User: The target is a DUF1090 domain-containing protein from Vibrio anguillarum.

Target sequence: MNCSGFSGCERKYCEIEQQIESAQLANNQKKIEGLKVALAEAKSNCSDTKLKQDLADEIKETKDKIAEYNLYLQEAKRSGKDNKVRKYQNKIQEEERKLESLLQELSELG

Starting 66-residue minibinder: SPAEEVGAVLERIIASLRRPPKVRAGDRVRAPLRLQAAIEERGVGEDDASALLDRLIDVNEELANQ

Where is the binding site?

Model: It is a mostly helical surface, running from an acidic patch (target Glu61, Asp64, Glu68) past Leu71, Tyr72 and Glu75 to a basic patch (Arg78, Lys81, Lys84, Lys87). The binder covers it mainly with helices 2 and 3. All structures and outcomes here are computed predictions about the interface, not measurements.

User: Is complex formation favoured or disfavoured by Glu61→Lys in the binder?

Model: Strongly disfavoured, in the prediction. Binder Glu61, on helix 3, forms a salt bridge with target Lys87 and both hydrogen-bonds to and rests against target Tyr88. Lysine reverses the charge, probably repelling the basic patch, and no reliable bound arrangement emerges.

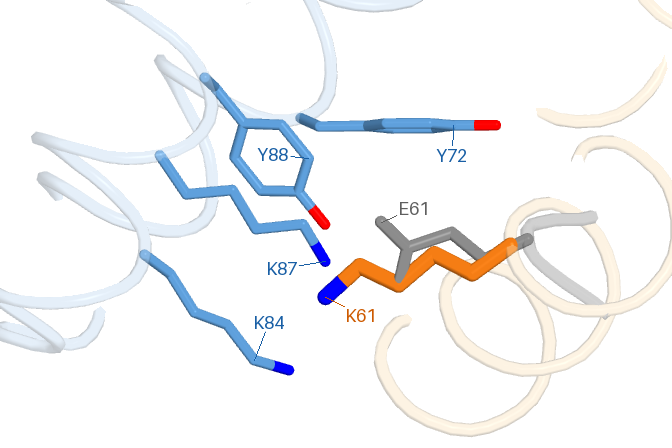
Binder Glu61→Lys overlaid on the earlier pose, old side chain gray and new orange, with target Tyr72, Lys84, Lys87 and Tyr88 in blue. Only one of the repeated predictions is pictured each time, with dashes for its possible hydrogen bonds; some don't hold up in repeat predictions, and the text doesn't count them.

User: Does Arg28→Met with Glu61→Arg cost us anything in binding?

Model: Yes, much predicted binding is lost. Methionine cannot keep the salt bridge from Arg28, on helix 2, to target Glu68, and arginine brings positive charge toward target Lys87. Either could explain why the binder's placement becomes uncertain.

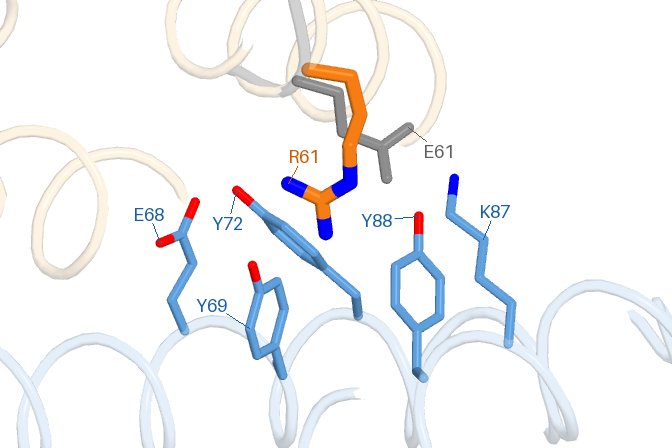
Glu61→Arg overlaid on the earlier pose, near target Tyr72, Lys87 and Tyr88.

User: Give a verdict on Glu61→Met: tighter, looser or the same?

Model: Far looser, as modelled, with no dependable docking. Methionine is neutral, so repulsion alone cannot explain the losses at this position. The glutamate's own bonds appear to matter.

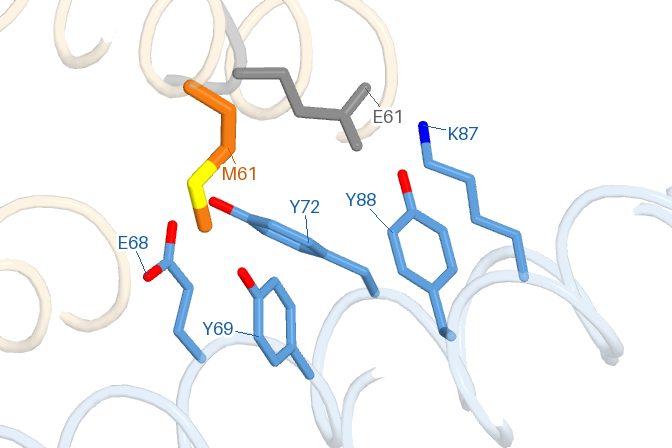
Glu61→Met overlaid on the earlier pose, near target Tyr72, Lys87 and Tyr88.

User: Could Arg24→Ala with Glu61→Asp boost affinity?

Model: No, predicted binding falls sharply, leaving the complex ill-defined. Alanine removes a salt bridge from the binder's loop to target Glu61. Aspartate keeps its charge but may be too short for target Lys87 and Tyr88, though the two effects cannot be separated.

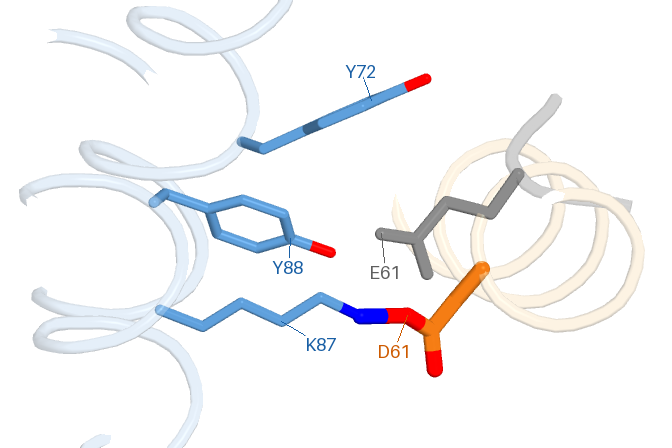
Glu61→Asp with target Tyr72, Lys87 and Tyr88.

User: In the model, does Arg28→Pro with Glu61→Lys tighten or loosen the complex?

Model: It loosens the modelled complex greatly. The lysine alone already prevents a convincing fit. Proline gives up the salt bridge to target Glu68 and may distort helix 2, but its share is unknown.

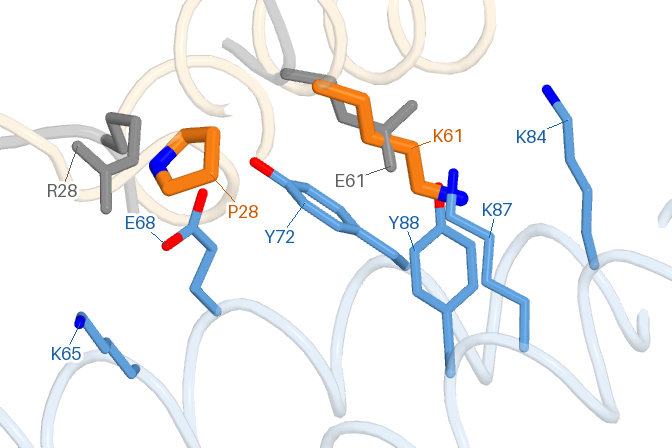
Arg28→Pro and Glu61→Lys overlaid on the earlier pose, near target Glu68, Lys87 and Tyr88.

User: Is complex formation favoured or disfavoured by Leu33→Ser?

Model: Heavily disfavoured, by prediction. Leu33, on helix 2, lies against target Leu71. With small, polar serine the binder finds no clear position, suggesting that this hydrophobic contact is an anchor.

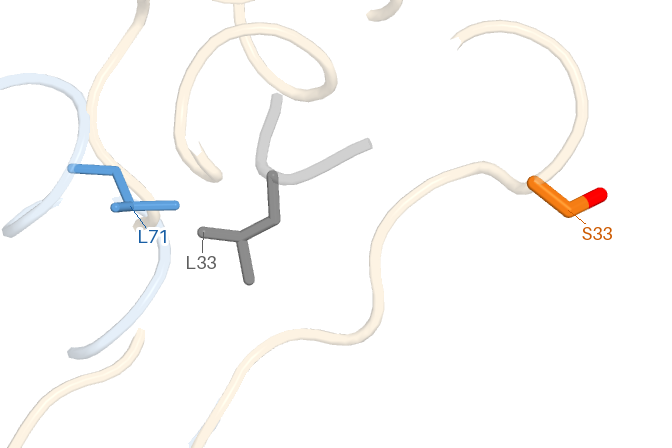
Leu33→Ser overlaid on the earlier pose, beside target Leu71.

User: Does Val29→Trp with Ile57→Tyr cost any binding?

Model: Yes, a large loss is predicted. Val29, on helix 2, nestles against target Ala67, Glu68 and Leu71, while Ile57, on helix 3, meets target Tyr72 and Glu75. The variant has no trustworthy placement, perhaps because the rings crowd these snug sites.

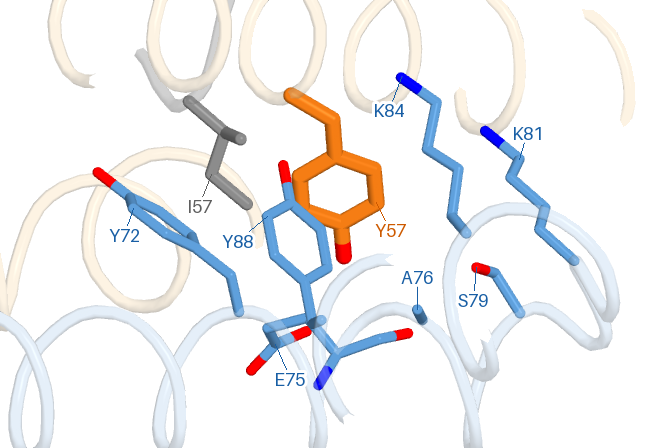
Ile57→Tyr with target Tyr72, Glu75, Ala76 and Tyr88.

User: What is the verdict on Asn60→Ile with Glu61→Tyr?

Model: Much looser, as computed, with the docking unresolved. Isoleucine cannot make the hydrogen bond from Asn60, on helix 3, to target Tyr72, and tyrosine lacks the charge to pair with target Lys87. Both losses may contribute.

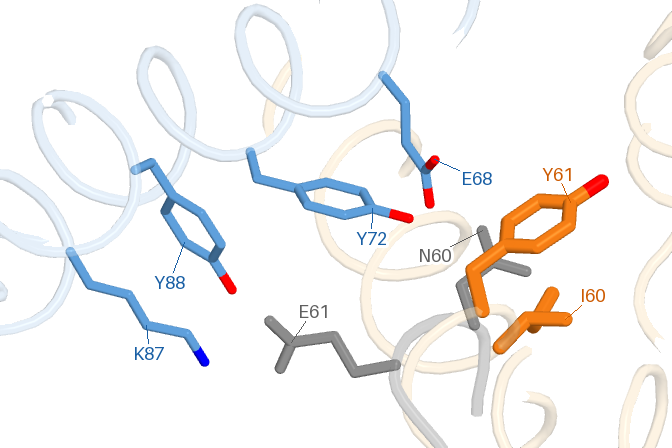
Asn60→Ile and Glu61→Tyr overlaid on the earlier pose, near target Tyr72, Lys87 and Tyr88.

User: Could Val29→Phe with Ser50→Tyr boost affinity?

Model: No, it is expected to reduce binding. Phe29 touches the same target residues as valine. On helix 3, Tyr50 trades serine's hydrogen bond to target Arg78 for packing against Arg78 and Ser79. The lost bond or the added bulk may be responsible.

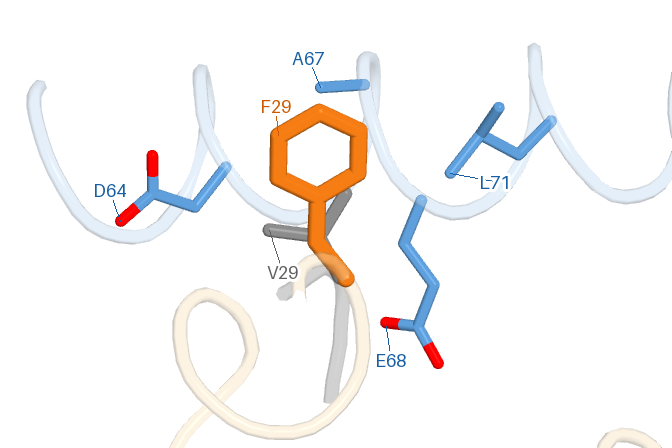
Val29→Phe with target Asp64, Ala67, Glu68 and Leu71.

User: Does Ile57→Leu with Asp58→Arg tighten or loosen the complex?

Model: It loosens the modelled complex severely, leaving no credible arrangement. Leucine may fit target Tyr72 and Glu75 less well than isoleucine. Neighbouring Asp58 only grazes target Lys84, but arginine there could be repelled.

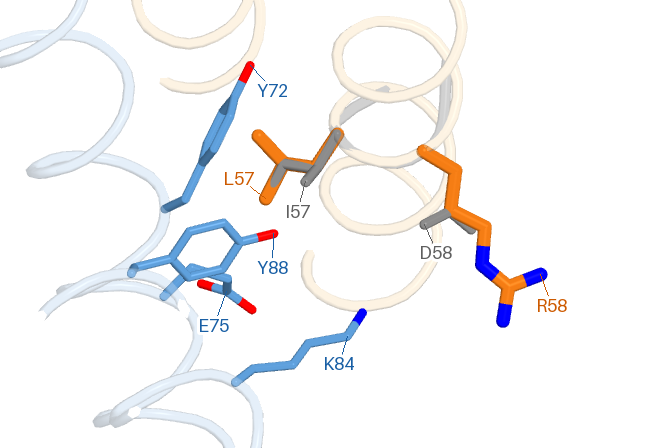
Ile57→Leu and Asp58→Arg overlaid on the earlier pose, near target Tyr72, Glu75 and Lys84.

User: Is complex formation favoured or disfavoured by Arg34→Glu with Asp54→Leu?

Model: Favoured, in the prediction, so this variant replaces the starting design as the running best. Asp54, on helix 3, pairs with target Lys81 but sits near the like-charged Glu75. Leucine gives up that bridge and lies against Glu75, plausibly relieving repulsion. Position 34, on helix 2, has no lasting target contact either way, though it may contribute.

Elsewhere, binder Ser50 gains a hydrogen bond to target Ser79 and binder Glu61 a salt bridge to target Lys84, while binder Pro32 eases off target Leu71.

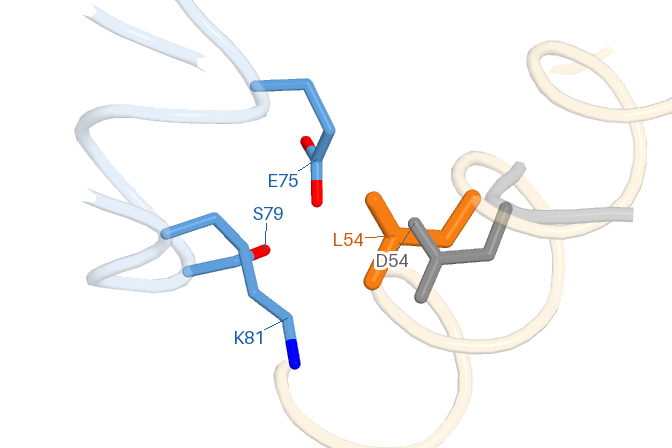
Asp54→Leu with target Glu75, Ser79 and Lys81.

User: Does Arg24→Tyr with Leu54→Tyr cost us anything?

Model: No, it gains predicted binding, and both changes are kept. Tyr54 lies against target Glu75, Lys81 and Lys84 and hydrogen-bonds to Ser79 and the Ala76 backbone, so a ring with a polar tip seems to suit this spot. Tyr24 replaces the salt bridge to target Glu61 with packing, and binder Arg28 picks up that pairing.

Binder Ser50 loses its bond to target Ser79, and binder Leu53 and Ile57 leave target Glu75. Neither tyrosine can take sole credit.

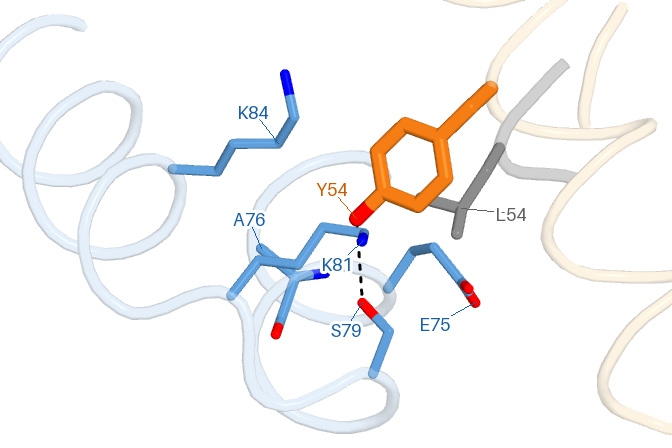
Leu54→Tyr with target Glu75, Ala76, Ser79, Lys81 and Lys84.

User: Give a verdict on Val29→Ala with Glu46→Arg.

Model: Far looser than the running best, as modelled, with no settled placement. Alanine offers target Ala67 and Glu68 less surface than valine. Glu46, on helix 3, forms a salt bridge with target Arg78, which arginine would probably repel.

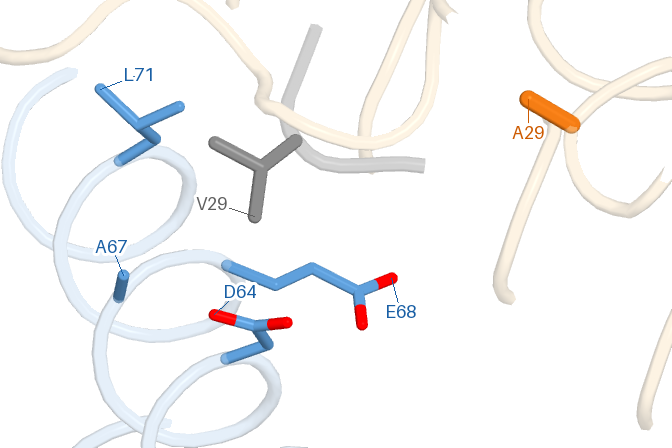
Val29→Ala overlaid on the earlier pose, near target Ala67, Glu68 and Leu71.

User: Could Val29→Arg with Ile57→Val boost affinity?

Model: No, computed binding drops steeply, and the fit becomes uncertain. Despite the acidic patch nearby, arginine may be too long for the space by target Ala67 and Glu68. Valine also trims the side chain that meets target Tyr72.

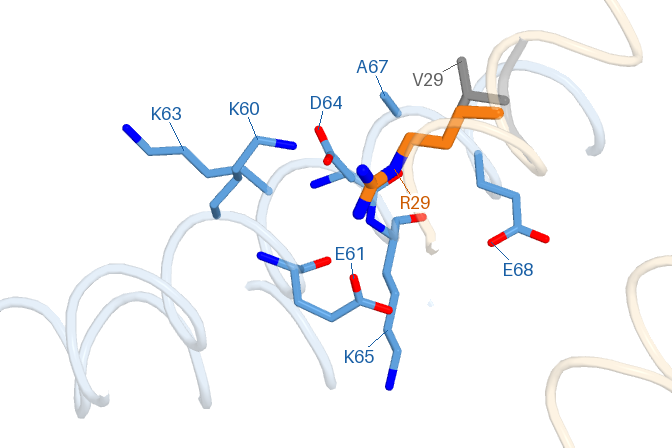
Val29→Arg overlaid on the earlier pose, near target Asp64, Ala67 and Glu68.

User: Does Asn60→Lys tighten or loosen the complex?

Model: It greatly loosens the modelled complex. Asparagine's short, neutral amide hydrogen-bonds to target Tyr72. Long, charged lysine yields no reliable docking, presumably because it cannot reproduce that geometry.

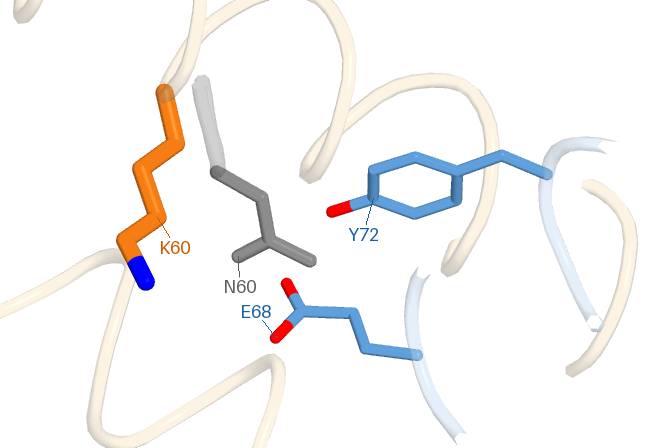
Asn60→Lys with target Glu68 and Tyr72.

User: Is complex formation favoured or disfavoured by Ala25→Lys with Glu61→Trp?

Model: Strongly disfavoured, with no clear arrangement predicted. Ala25, on helix 2, tucks against target Asp64 and Lys65 and makes a backbone hydrogen bond to target Glu61, so lysine may lack room. Tryptophan also removes the salt bridge to target Lys87, which could suffice.

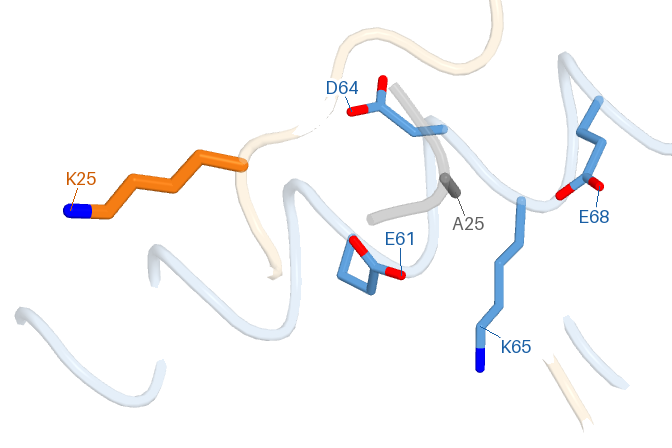
Ala25→Lys overlaid on the earlier pose, near target Glu61, Asp64 and Lys65.

User: Does Pro20→Lys cost any binding?

Model: No, predicted binding improves, and the change joins the running best. Neither residue at this loop position makes a consistent target contact, so the contacts do not explain the gain.

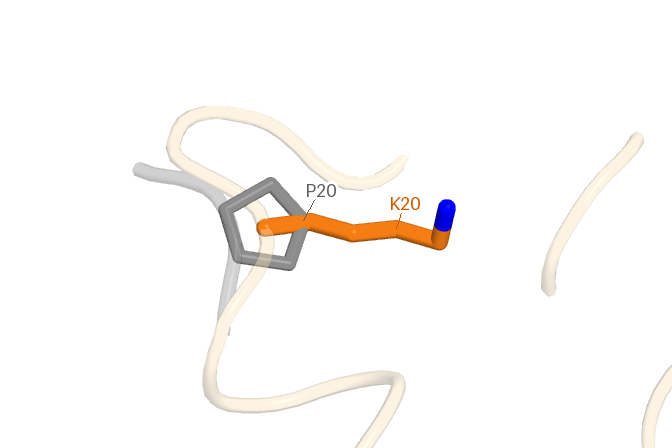
Pro20→Lys, with no target residue near enough to draw.

User: Is binding tighter, looser or the same with Pro32→Phe?

Model: Tighter, as predicted, and the change is kept. Pro32, on helix 2, only brushes target Leu71, whereas phenylalanine presses against both Leu71 and Tyr72. The added hydrophobic contact, and perhaps a steadier helix, apparently outweighs a lost hydrogen bond from binder Ser50 to target Glu75.

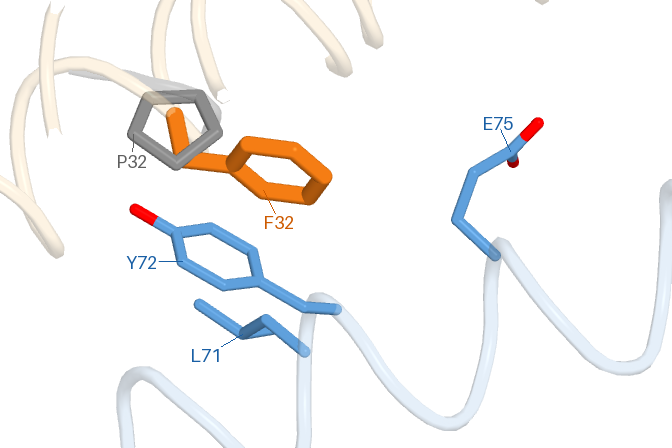
Pro32→Phe with target Leu71, Tyr72 and Glu75.

User: Which design is best overall?

Model: The one carrying Pro20→Lys, Arg24→Tyr, Pro32→Phe, Arg34→Glu and Asp54→Tyr. Its interface is confidently modelled, and its predicted binding is far better than the starting design's.

Final sequence: SPAEEVGAVLERIIASLRRKPKVYAGDRVRAFLELQAAIEERGVGEDDASALLYRLIDVNEELANQ

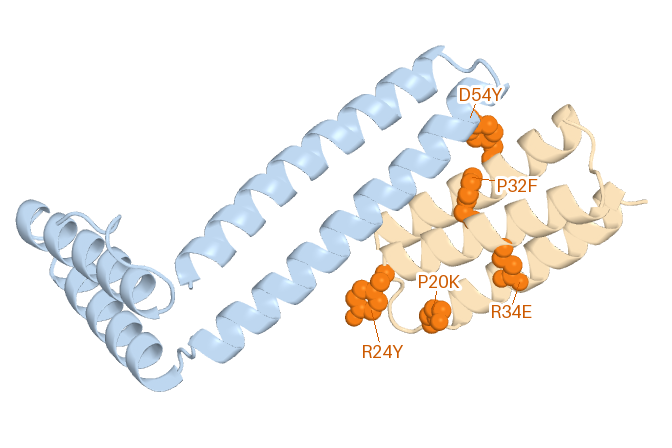
The final complex, target pale blue and binder pale orange, with side chains that differ from the start as orange spheres.

User: What does this target want from a binder?

Model: The predictions favour a hydrophobic centre flanked by well-matched polar contacts. Binder Phe32 and Leu33 cover target Leu71, Phe32 and the Asn60 amide engage target Tyr72, and binder Glu61 holds target Lys87 and Tyr88. Single changes support each of these, as well as Lys20 away from the interface.

Paired changes suggest, less firmly, keeping the binder small at 25, compact and hydrophobic at 29 and 57, positive at 28 for target Glu68, and negative at 46 for target Arg78. They also favour tyrosines at 24 and 54, the latter both packing and hydrogen-bonding.

The predictions argue against replacing binder Glu61, making 33 small and polar, or putting lysine at 60. Bulky residues at 29 and positive charges facing the target's basic patch also look best avoided.